# A two-helix minibinder on the face of an anti-sigma factor antagonist

The surface that this binder covered on its target, an anti-sigma factor antagonist, ran from an acidic loop and a hydrophobic helix, across an exposed phenylalanine, to a second hydrophobic patch bordered by arginines. The binder, 66 residues long, laid two helices over it. All structures and outcomes here came from computation, and none was measured in an experiment.

Target sequence: MPAYHDTDAAFGMRAPHPEDPRVVALWGELDILAAHHLADRLQNLFPGQGGTLVADLRDVTFLDCSGLSMLLRVQERLRARQARLILVLTDPFLLRVIRLAGLADALRVAADLDSALSWPTRDVPA

Starting binder: MSEESEEQEEFIRIMKLFNERMQRLFEAYEYAKENGNEEMAEIIRREMRRQRKSDREFLREFLERQ

Folding the sequences together gives this model.
């Protein structure tokens, strides 16, 4: 599969964190182009059965239906392999986008990296 | 029906409209790329970037009116 290359890219994914390879950062505008180019790369970051992949979204500036759908698809693919996705997101505007889209209970959103890495092994009932 | 419920319905409607428009542009972009028309692909990519900025500004203003 050829890698997408655009010297004027509006989005991206940084290499997994060297101190914790289960953490990957996304940045920029997560829209239909981002969904098309990043979904496979993110899904291929499998943390092992029972593991957690943390997507750090604190440098993300835009999130629309396509970006949200990408995150949900990655979450589902990880769940099918007995792993889970946790998001780190603090931008109040983007948090409101998630809430108004009706996804507050469907996505696991932590306020910081420590909270995401300490997320309970079992989902807490709402 | 509460004001929050009406706001949520209108927000979702706007998001769907913006997504549908961007999806049409993306399909046109893909078609140009598949046919080797790099000039047209770049024109469409710039339009997608412009529409994304416009959509972002509208949504911010919509949410700030609360």
């Amino acid at each position: 599969m050829p890698a997408y290359h655009d010297t004027d890219a509006a989005f991206g994914m940084r290499a997994p964190h060297p101190e914790d390879p289960r953490v990957v950062a996304l940045w920029g505008e997560l829209d239909i182009l981002a969904a098309h180019h990043l979904a496979d790369r993110l899904q291929n970051l499998f943390p092992g059965q029972g593991g957690t992949l943390v997507a750090d979204l604190r440098d993300v500036t835009f999130l629309d239906c396509s970006g949200l759908s990408m995150l949900l698809r990655v979450q589902e693919r990880l769940r099918a392999r007995q792993a889970r996705l946790i998001l780190v997101l603090t931008d109040p505007f983007l948090l409101r986008v998630i809430r108004l889209a009706g996804l507050a209970d469907a996505l696991r959103v932590a306020a910081d990296l420590d909270s995401a890495l300490s997320w309970p092994t079992r989902d807490v009932p709402a | 029906m509460s004001e929050e419920s009406e706001e949520q319905e209108e927000f979702i409607r706007i998001m769907k409209l913006f997504n549908e428009r961007m999806q049409r542009l993306f399909e046109a972009y893909e078609y140009a790329k598949e046919n080797g028309n790099e000039e047209m692909a770049e024109i469409i990519r710039r339009e997608m970037r412009r529409q994304r900025k416009s959509d972002r500004e509208f949504l911010r203003e919509f949410l700030e009116r609360q």

At the start, the binder's first helix reached from target Leu100 past Cys65 to Ile32, Leu33 and His36. Its second helix returned across target Glu29, Asp31, Phe62 and Phe93. Each round made one or two substitutions in the running best, and they were carried forward only if predicted binding improved.

## Along the two helices

Round 1 made Glu30Asp and Arg56Leu, and predicted affinity stayed about the same. On the second helix, Leu56 gave up arginine's salt bridge to target Glu29 but touched target Phe93 as well as Phe62. On the first, the shorter Asp30 lost a glancing contact with target His36. Gains and losses may have cancelled, and the starting design remained the running best.

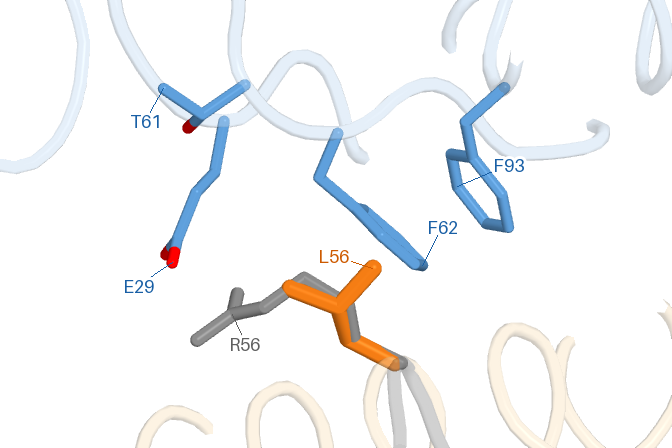
Arg56Leu beside target Glu29, Phe62 and Phe93, with the old side chain in gray, the new one in orange and target residues in blue. Dashes in these pictures mark polar contacts in a single prediction; the discussion ignores those that don't recur across predictions.

Round 2 tried Gln66Asn, which left computed binding essentially unchanged. The binder's terminal glutamine had rested against target Arg96, and the shorter asparagine hardly reached it, suggesting that this contact contributed little.

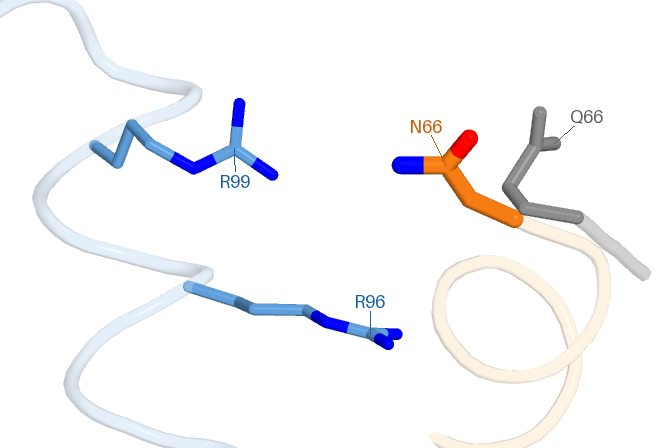
Gln66Asn near target Arg96 and Arg99.

With Phe26Glu and Arg56Tyr in round 3, the binder was predicted to bind more weakly. Binder Phe26 had covered target Ile32, Leu33 and His36, while Arg56 had paired with target Glu29. The variant could not be placed reliably, so its contacts were unknown. A carboxylate would plausibly suit that largely hydrophobic patch poorly, but either substitution could have been responsible.

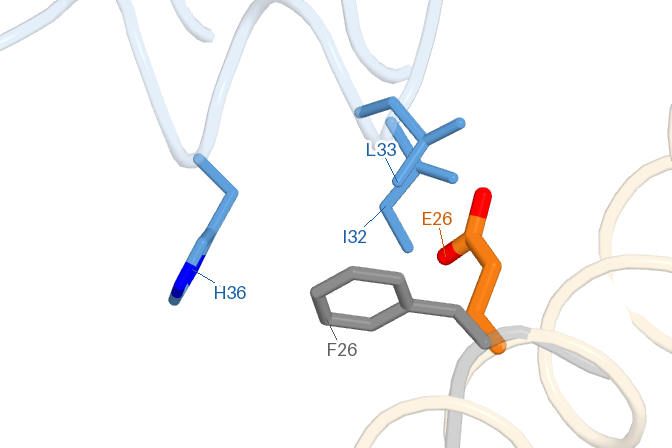
Phe26Glu with target Ile32, Leu33 and His36, the variant laid onto the earlier design's pose.

Round 4 combined Arg60Val and Leu63Glu, and predicted affinity was lower. Both original residues, near the end of the second helix, had leaned on target Phe93, and the backbone of Leu63 had hydrogen-bonded to target Arg96. No trustworthy arrangement emerged for the variant. Shortening one side chain and charging the other may have removed cover from the target's aromatic ring.

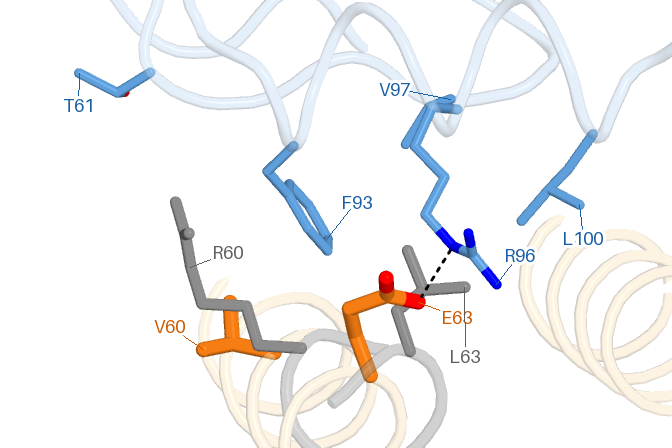
Leu63Glu and Arg60Val with target Phe93, Arg96, Val97 and Leu100.

Met48Tyr and Arg52Met, in round 5, made no clear difference to computed binding. In the second helix, Met52 lost arginine's salt bridges to target Glu29 and Asp31 but stayed against Asp31 and Phe62. Binder Tyr48 kept the contact with target Leu33 and added hydrogen bonds to target Asp31 and the backbone of Ile32 and Leu33. Either these compensated, or the salt bridges had been worth little.

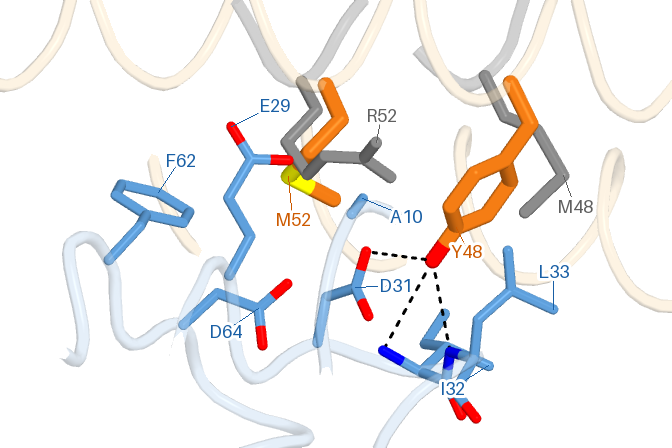
Arg52Met and Met48Tyr among target Glu29, Asp31, Ile32, Leu33 and Phe62.

## From target Leu100 to Ser66

Round 6 introduced Arg56Lys and Leu63Ile, and predicted affinity was far higher, making this the running best. Binder Ile63 lay against target Phe93, Arg96 and Leu100, whereas leucine had packed only against Phe93. Binder Lys56 stayed on target Phe62, without a salt bridge in this model. Isoleucine's different branching may have fitted the patch better, although neither substitution was tested alone.

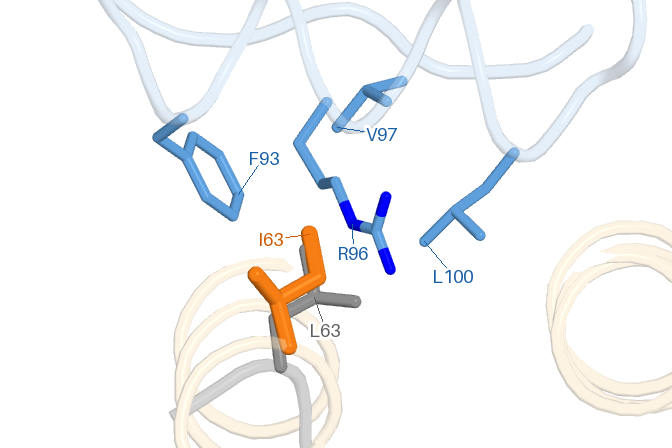
Leu63Ile with target Phe93, Arg96, Val97 and Leu100.

In round 7, Glu7Asp and Phe11Ala sent computed binding sharply down. Early in the first helix, Glu7 had formed a salt bridge with target Arg96, and Phe11 had sat on target Val97, Leu100 and Ala101. The variant's placement was uncertain. Alanine could hardly fill the space of a phenyl ring, and aspartate offered less reach than glutamate, so both changes were plausible causes.

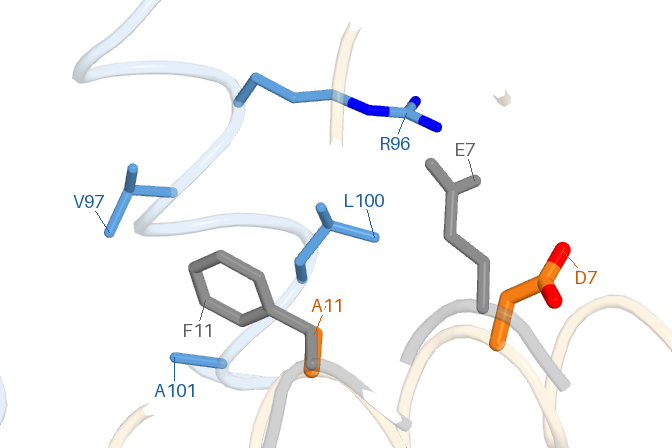
Phe11Ala and Glu7Asp near target Arg96, Val97, Leu100 and Ala101.

Round 8 brought Asn19Gln and Glu30Met, and the design was predicted to bind more tightly. Both were carried forward. Midway along the first helix, Gln19 kept asparagine's contact with target Cys65 and its hydrogen bond to Ser66. Binder Met30 settled against target His36, which glutamate had only grazed, and binder Met22 now met target Ile32. The added nonpolar contact may have helped, as may glutamine's longer reach.

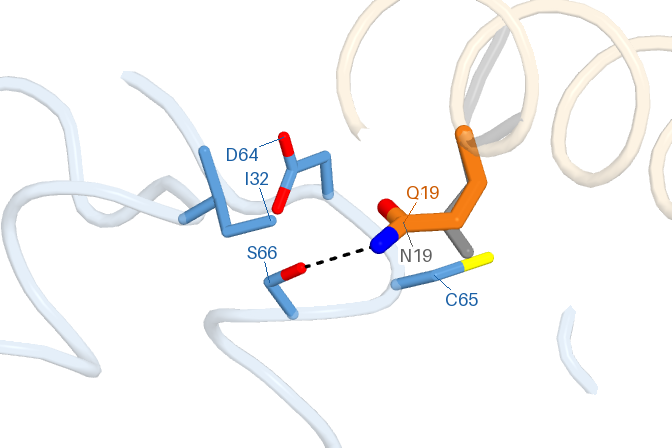
Asn19Gln beside target Ile32, Asp64, Cys65 and Ser66.

## Around target Phe62 and Phe93

After Lys56Leu and Arg60Leu in round 9, predicted affinity was much lower. In the running best, binder Lys56 now formed a salt bridge with target Glu29. Leu56 lost it while touching target Phe62 and Phe93, and Leu60 stayed on Phe93. A salt bridge from binder Arg49 to target Asp6 also disappeared. Because leucine at 56 had been tolerated in round 1, suspicion fell more on position 60, though the backgrounds differed.

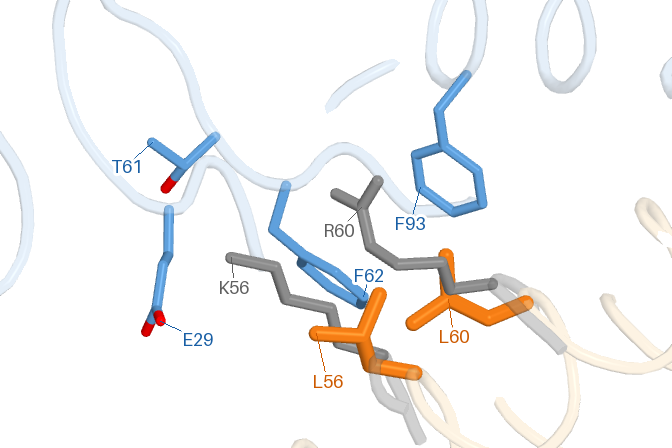
Lys56Leu and Arg60Leu with target Glu29, Phe62 and Phe93.

Round 10 paired Glu4Trp with Lys56Tyr, and computed binding went down. Near the binder's N terminus, Trp4 reached target Gly102, where glutamate had made no lasting contact. Binder Tyr56 lay on target Phe62 and Phe93 but lost the salt bridge to Glu29, and binder Arg45 and Arg49 lost theirs to target Asp6. The new aromatic contacts apparently did not repay what was disturbed.

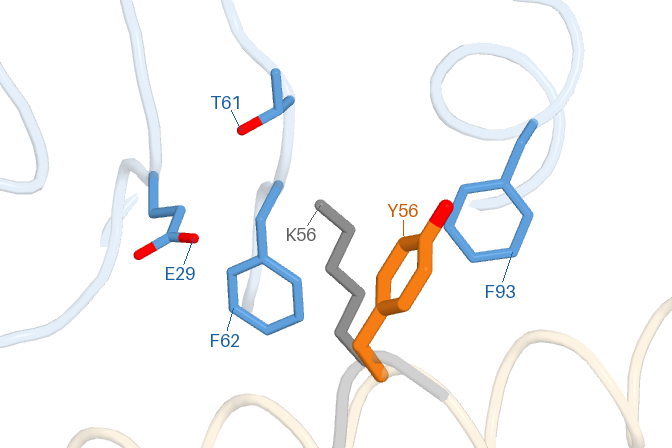
Lys56Tyr among target Glu29, Thr61, Phe62 and Phe93.

Phe18Gln and Asp55Asn, in round 11, gave higher predicted affinity and a new running best. Binder position 18 had no stable contact with the target before or after, and Asn55 only brushed target Phe62, so direct contacts explained little. Nearby, binder Lys56 gained a hydrogen bond to the backbone of target Thr61, and binder Leu59 reached target Phe93. Removing a negative charge near an acidic surface may have contributed.

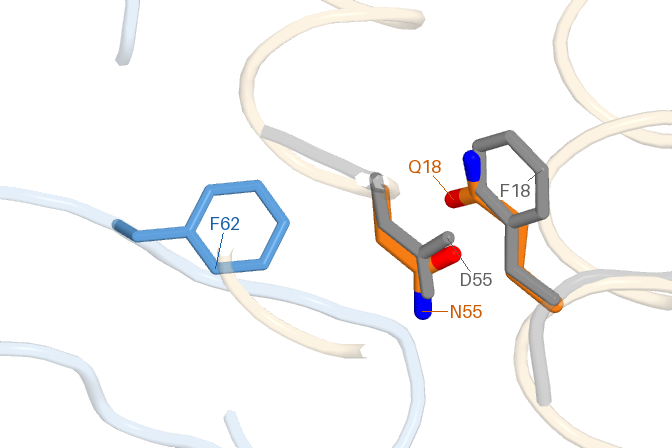
Asp55Asn and Phe18Gln with target Phe62.

Round 12 tested Gln19Val and Ile63Leu, and the variant was predicted to bind far more weakly. Binder Gln19 had hydrogen-bonded to both the side chain and backbone of target Ser66, which valine's side chain could not do. Leu63 reversed part of round 6, possibly weakening the contact with target Leu100. With no dependable model of the complex, both explanations remained inferences.

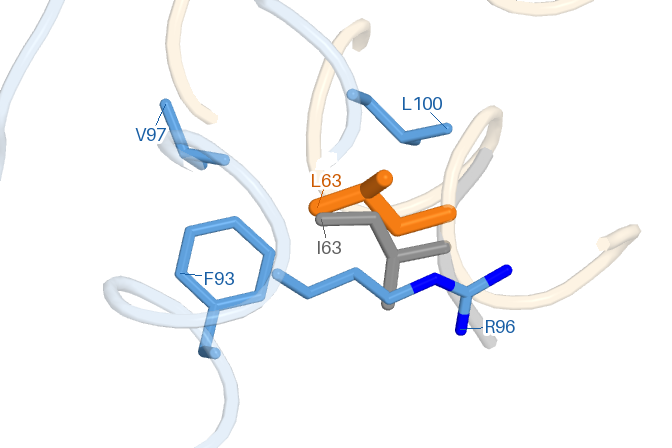
Ile63Leu near target Phe93, Arg96, Val97 and Leu100.

Arg60Asp stood alone in round 13, and computed binding fell steeply. Aspartate still touched target Phe93, but binder Lys56 lost its hydrogen bond to target Thr61, binder Leu59 left target Phe62, and binder Glu4 lost a salt bridge to target Arg99. Here the loss could be assigned to position 60. Arginine's length, its charge or its ability to lie against an aromatic ring may have helped seat the helix.

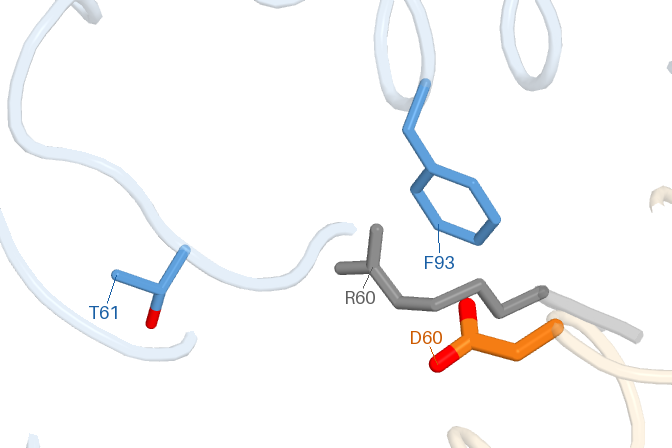
Arg60Asp beside target Thr61 and Phe93.

Round 14 made Phe26His and Arg60Phe, and predicted affinity was far lower. The smaller, more polar His26 retained target Ile32 and His36 but no longer reached Leu33. Binder Phe60 remained on target Phe93, while binder Leu59 lost contact with that ring. Thinner hydrophobic cover and the missing positive charge could each have mattered.

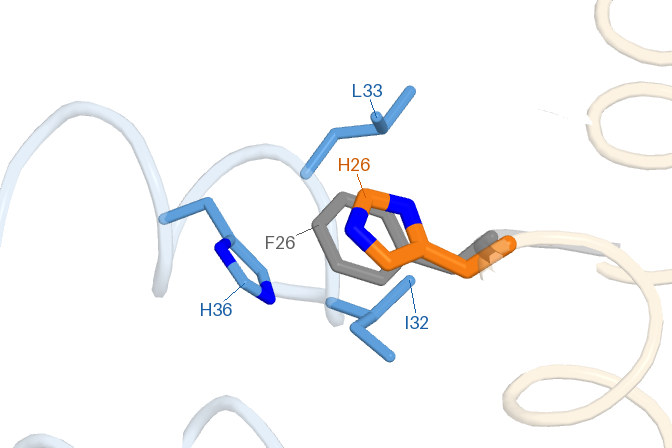
Phe26His with target Ile32, Leu33 and His36.

With Asn55Leu and Arg60Ile in round 15, computed binding dropped a long way. Binder Leu55 made fuller contact with target Phe62 than asparagine had, and Ile60 still met target Phe93, so the contacts did not explain the result. Every variant lacking Arg60 had fared worse, however, suggesting that merely touching that ring was not enough.

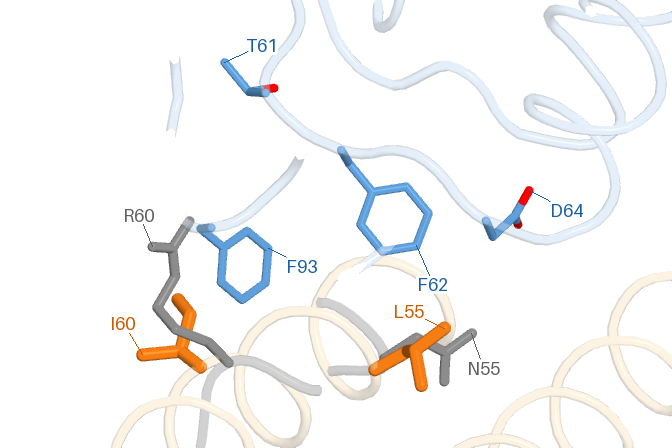
Arg60Ile and Asn55Leu among target Thr61, Phe62, Asp64 and Phe93.

## The target's acidic loop

Round 16 made the single substitution Arg52Thr, which was predicted to bind more tightly and became the running best. Threonine gave up the salt bridges to target Glu29 and Asp31, yet stayed against both and against Phe62, and it hydrogen-bonded to Asp31. Binder Lys53 took over the pairing with target Glu29, while binder Met22 and Asn55 settled against target Asp31 and Phe62, respectively. A compact polar residue may have let its neighbours approach, outweighing the loss of binder Lys56's hydrogen bond to target Thr61.

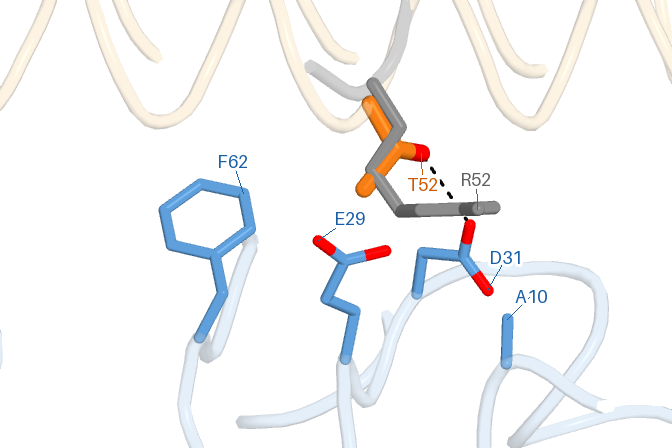
Arg52Thr with target Ala10, Glu29, Asp31 and Phe62.

## The patch beside target Arg96

Round 17 tried Ile63Phe, and predicted affinity held level. The ring kept isoleucine's contacts with target Phe93, Arg96 and Leu100 and added Val97, while binder Gln8 lost a hydrogen bond to the backbone of target Arg99. The patch seemed to accept a larger hydrophobic residue without rewarding it, and Ile63 stayed.

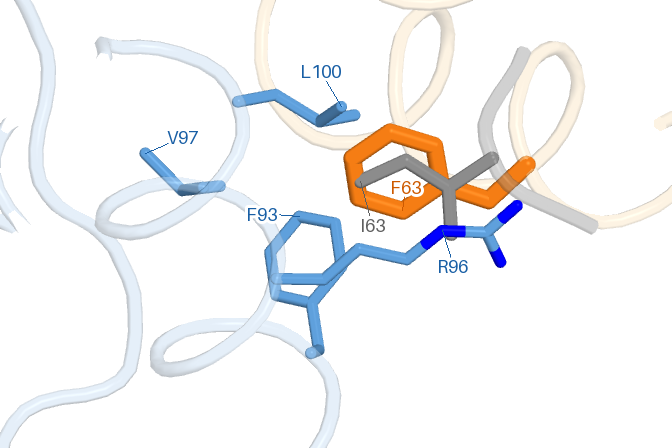
Ile63Phe beside target Phe93, Arg96, Val97 and Leu100.

In round 18, Ile63Phe together with Gln66Asn left computed binding about where it was. Binder Phe63 again reached target Val97, and its backbone now hydrogen-bonded to target Arg96. Binder Asn66 skimmed that arginine, which Gln66 no longer held, and binder Gln8 lost the same hydrogen bond as before. As in round 2, the terminal residue appeared to matter little.

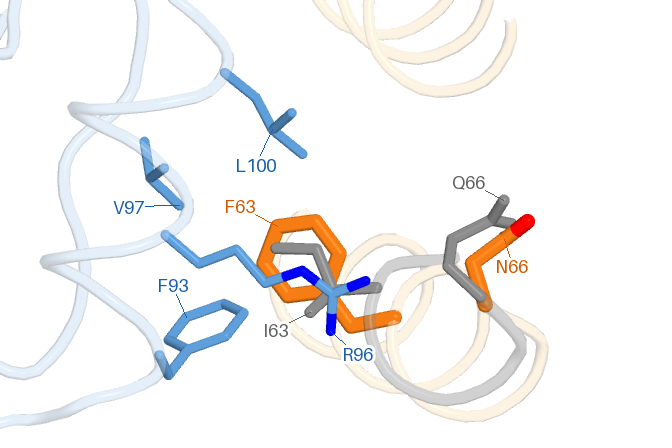
Ile63Phe and Gln66Asn near target Phe93, Arg96, Val97 and Leu100.

Round 19 combined Glu6Arg and Ile63Phe, with no appreciable change in predicted affinity. Neither residue at binder position 6 engaged the target, which probably explained why reversing its charge was tolerated. Binder Phe63 again added target Val97, and binder Gln8 again lost its bond to target Arg99.

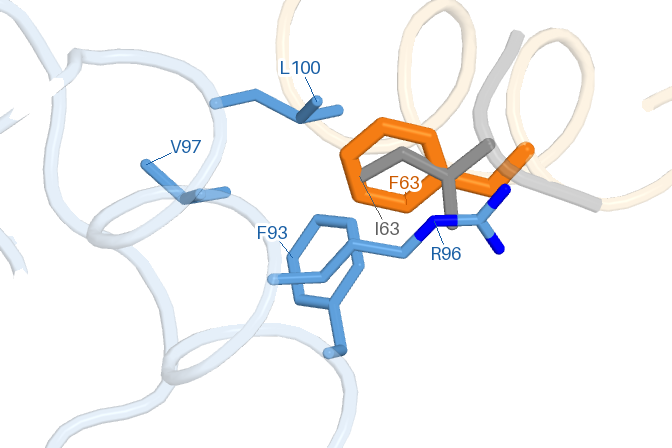
Ile63Phe with target Phe93, Arg96, Val97 and Leu100.

## The whole interface

The best design overall came from round 16 and carried Phe18Gln, Asn19Gln, Glu30Met, Arg52Thr, Asp55Asn, Arg56Lys and Leu63Ile. Its predicted affinity was far higher than that of the starting binder, and its interface was modelled with confidence.

Final binder: MSEESEEQEEFIRIMKLQQERMQRLFEAYMYAKENGNEEMAEIIRREMRRQTKSNKEFLREFIERQ

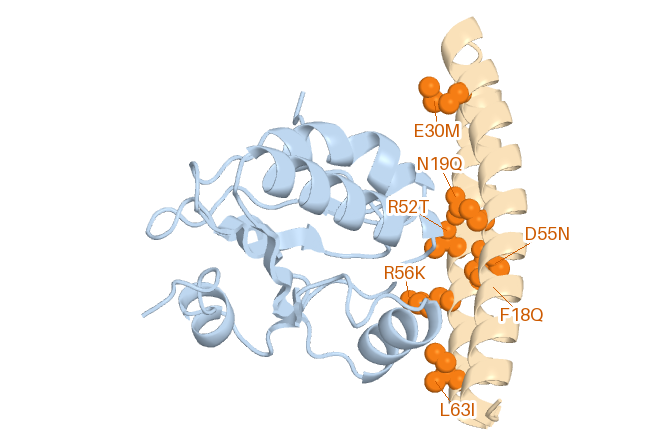
The whole final complex, with the target in pale blue, the binder in pale orange and side chains that differ from the start as orange spheres.

On the binder's first helix, the predictions favored large hydrophobic side chains at both ends of the site: Phe11 on target Val97, Leu100 and Ala101, and Phe26 on target Ile32, Leu33 and His36, with binder Met30 alongside. They also favored a hydrogen-bonding amide, Gln19, at target Ser66, and Glu7 opposite target Arg96. These preferences all came from paired substitutions, so each was tentative.

On the second helix, the clearest evidence supported arginine at 60 against target Phe93 and a small polar threonine at 52 against target Asp31. The favored design also had lysines at 53 and 56 beside target Glu29, a neutral amide at 55, and isoleucine at 63 between target Phe93 and Leu100, where phenylalanine served about equally well.

The predictions argued against acidic residues at binder positions 26, 60 and 63, against shrinking Phe11, and against removing the amide at 19. Above all, they disfavored replacing Arg60, even with hydrophobic residues that still touched the same target ring.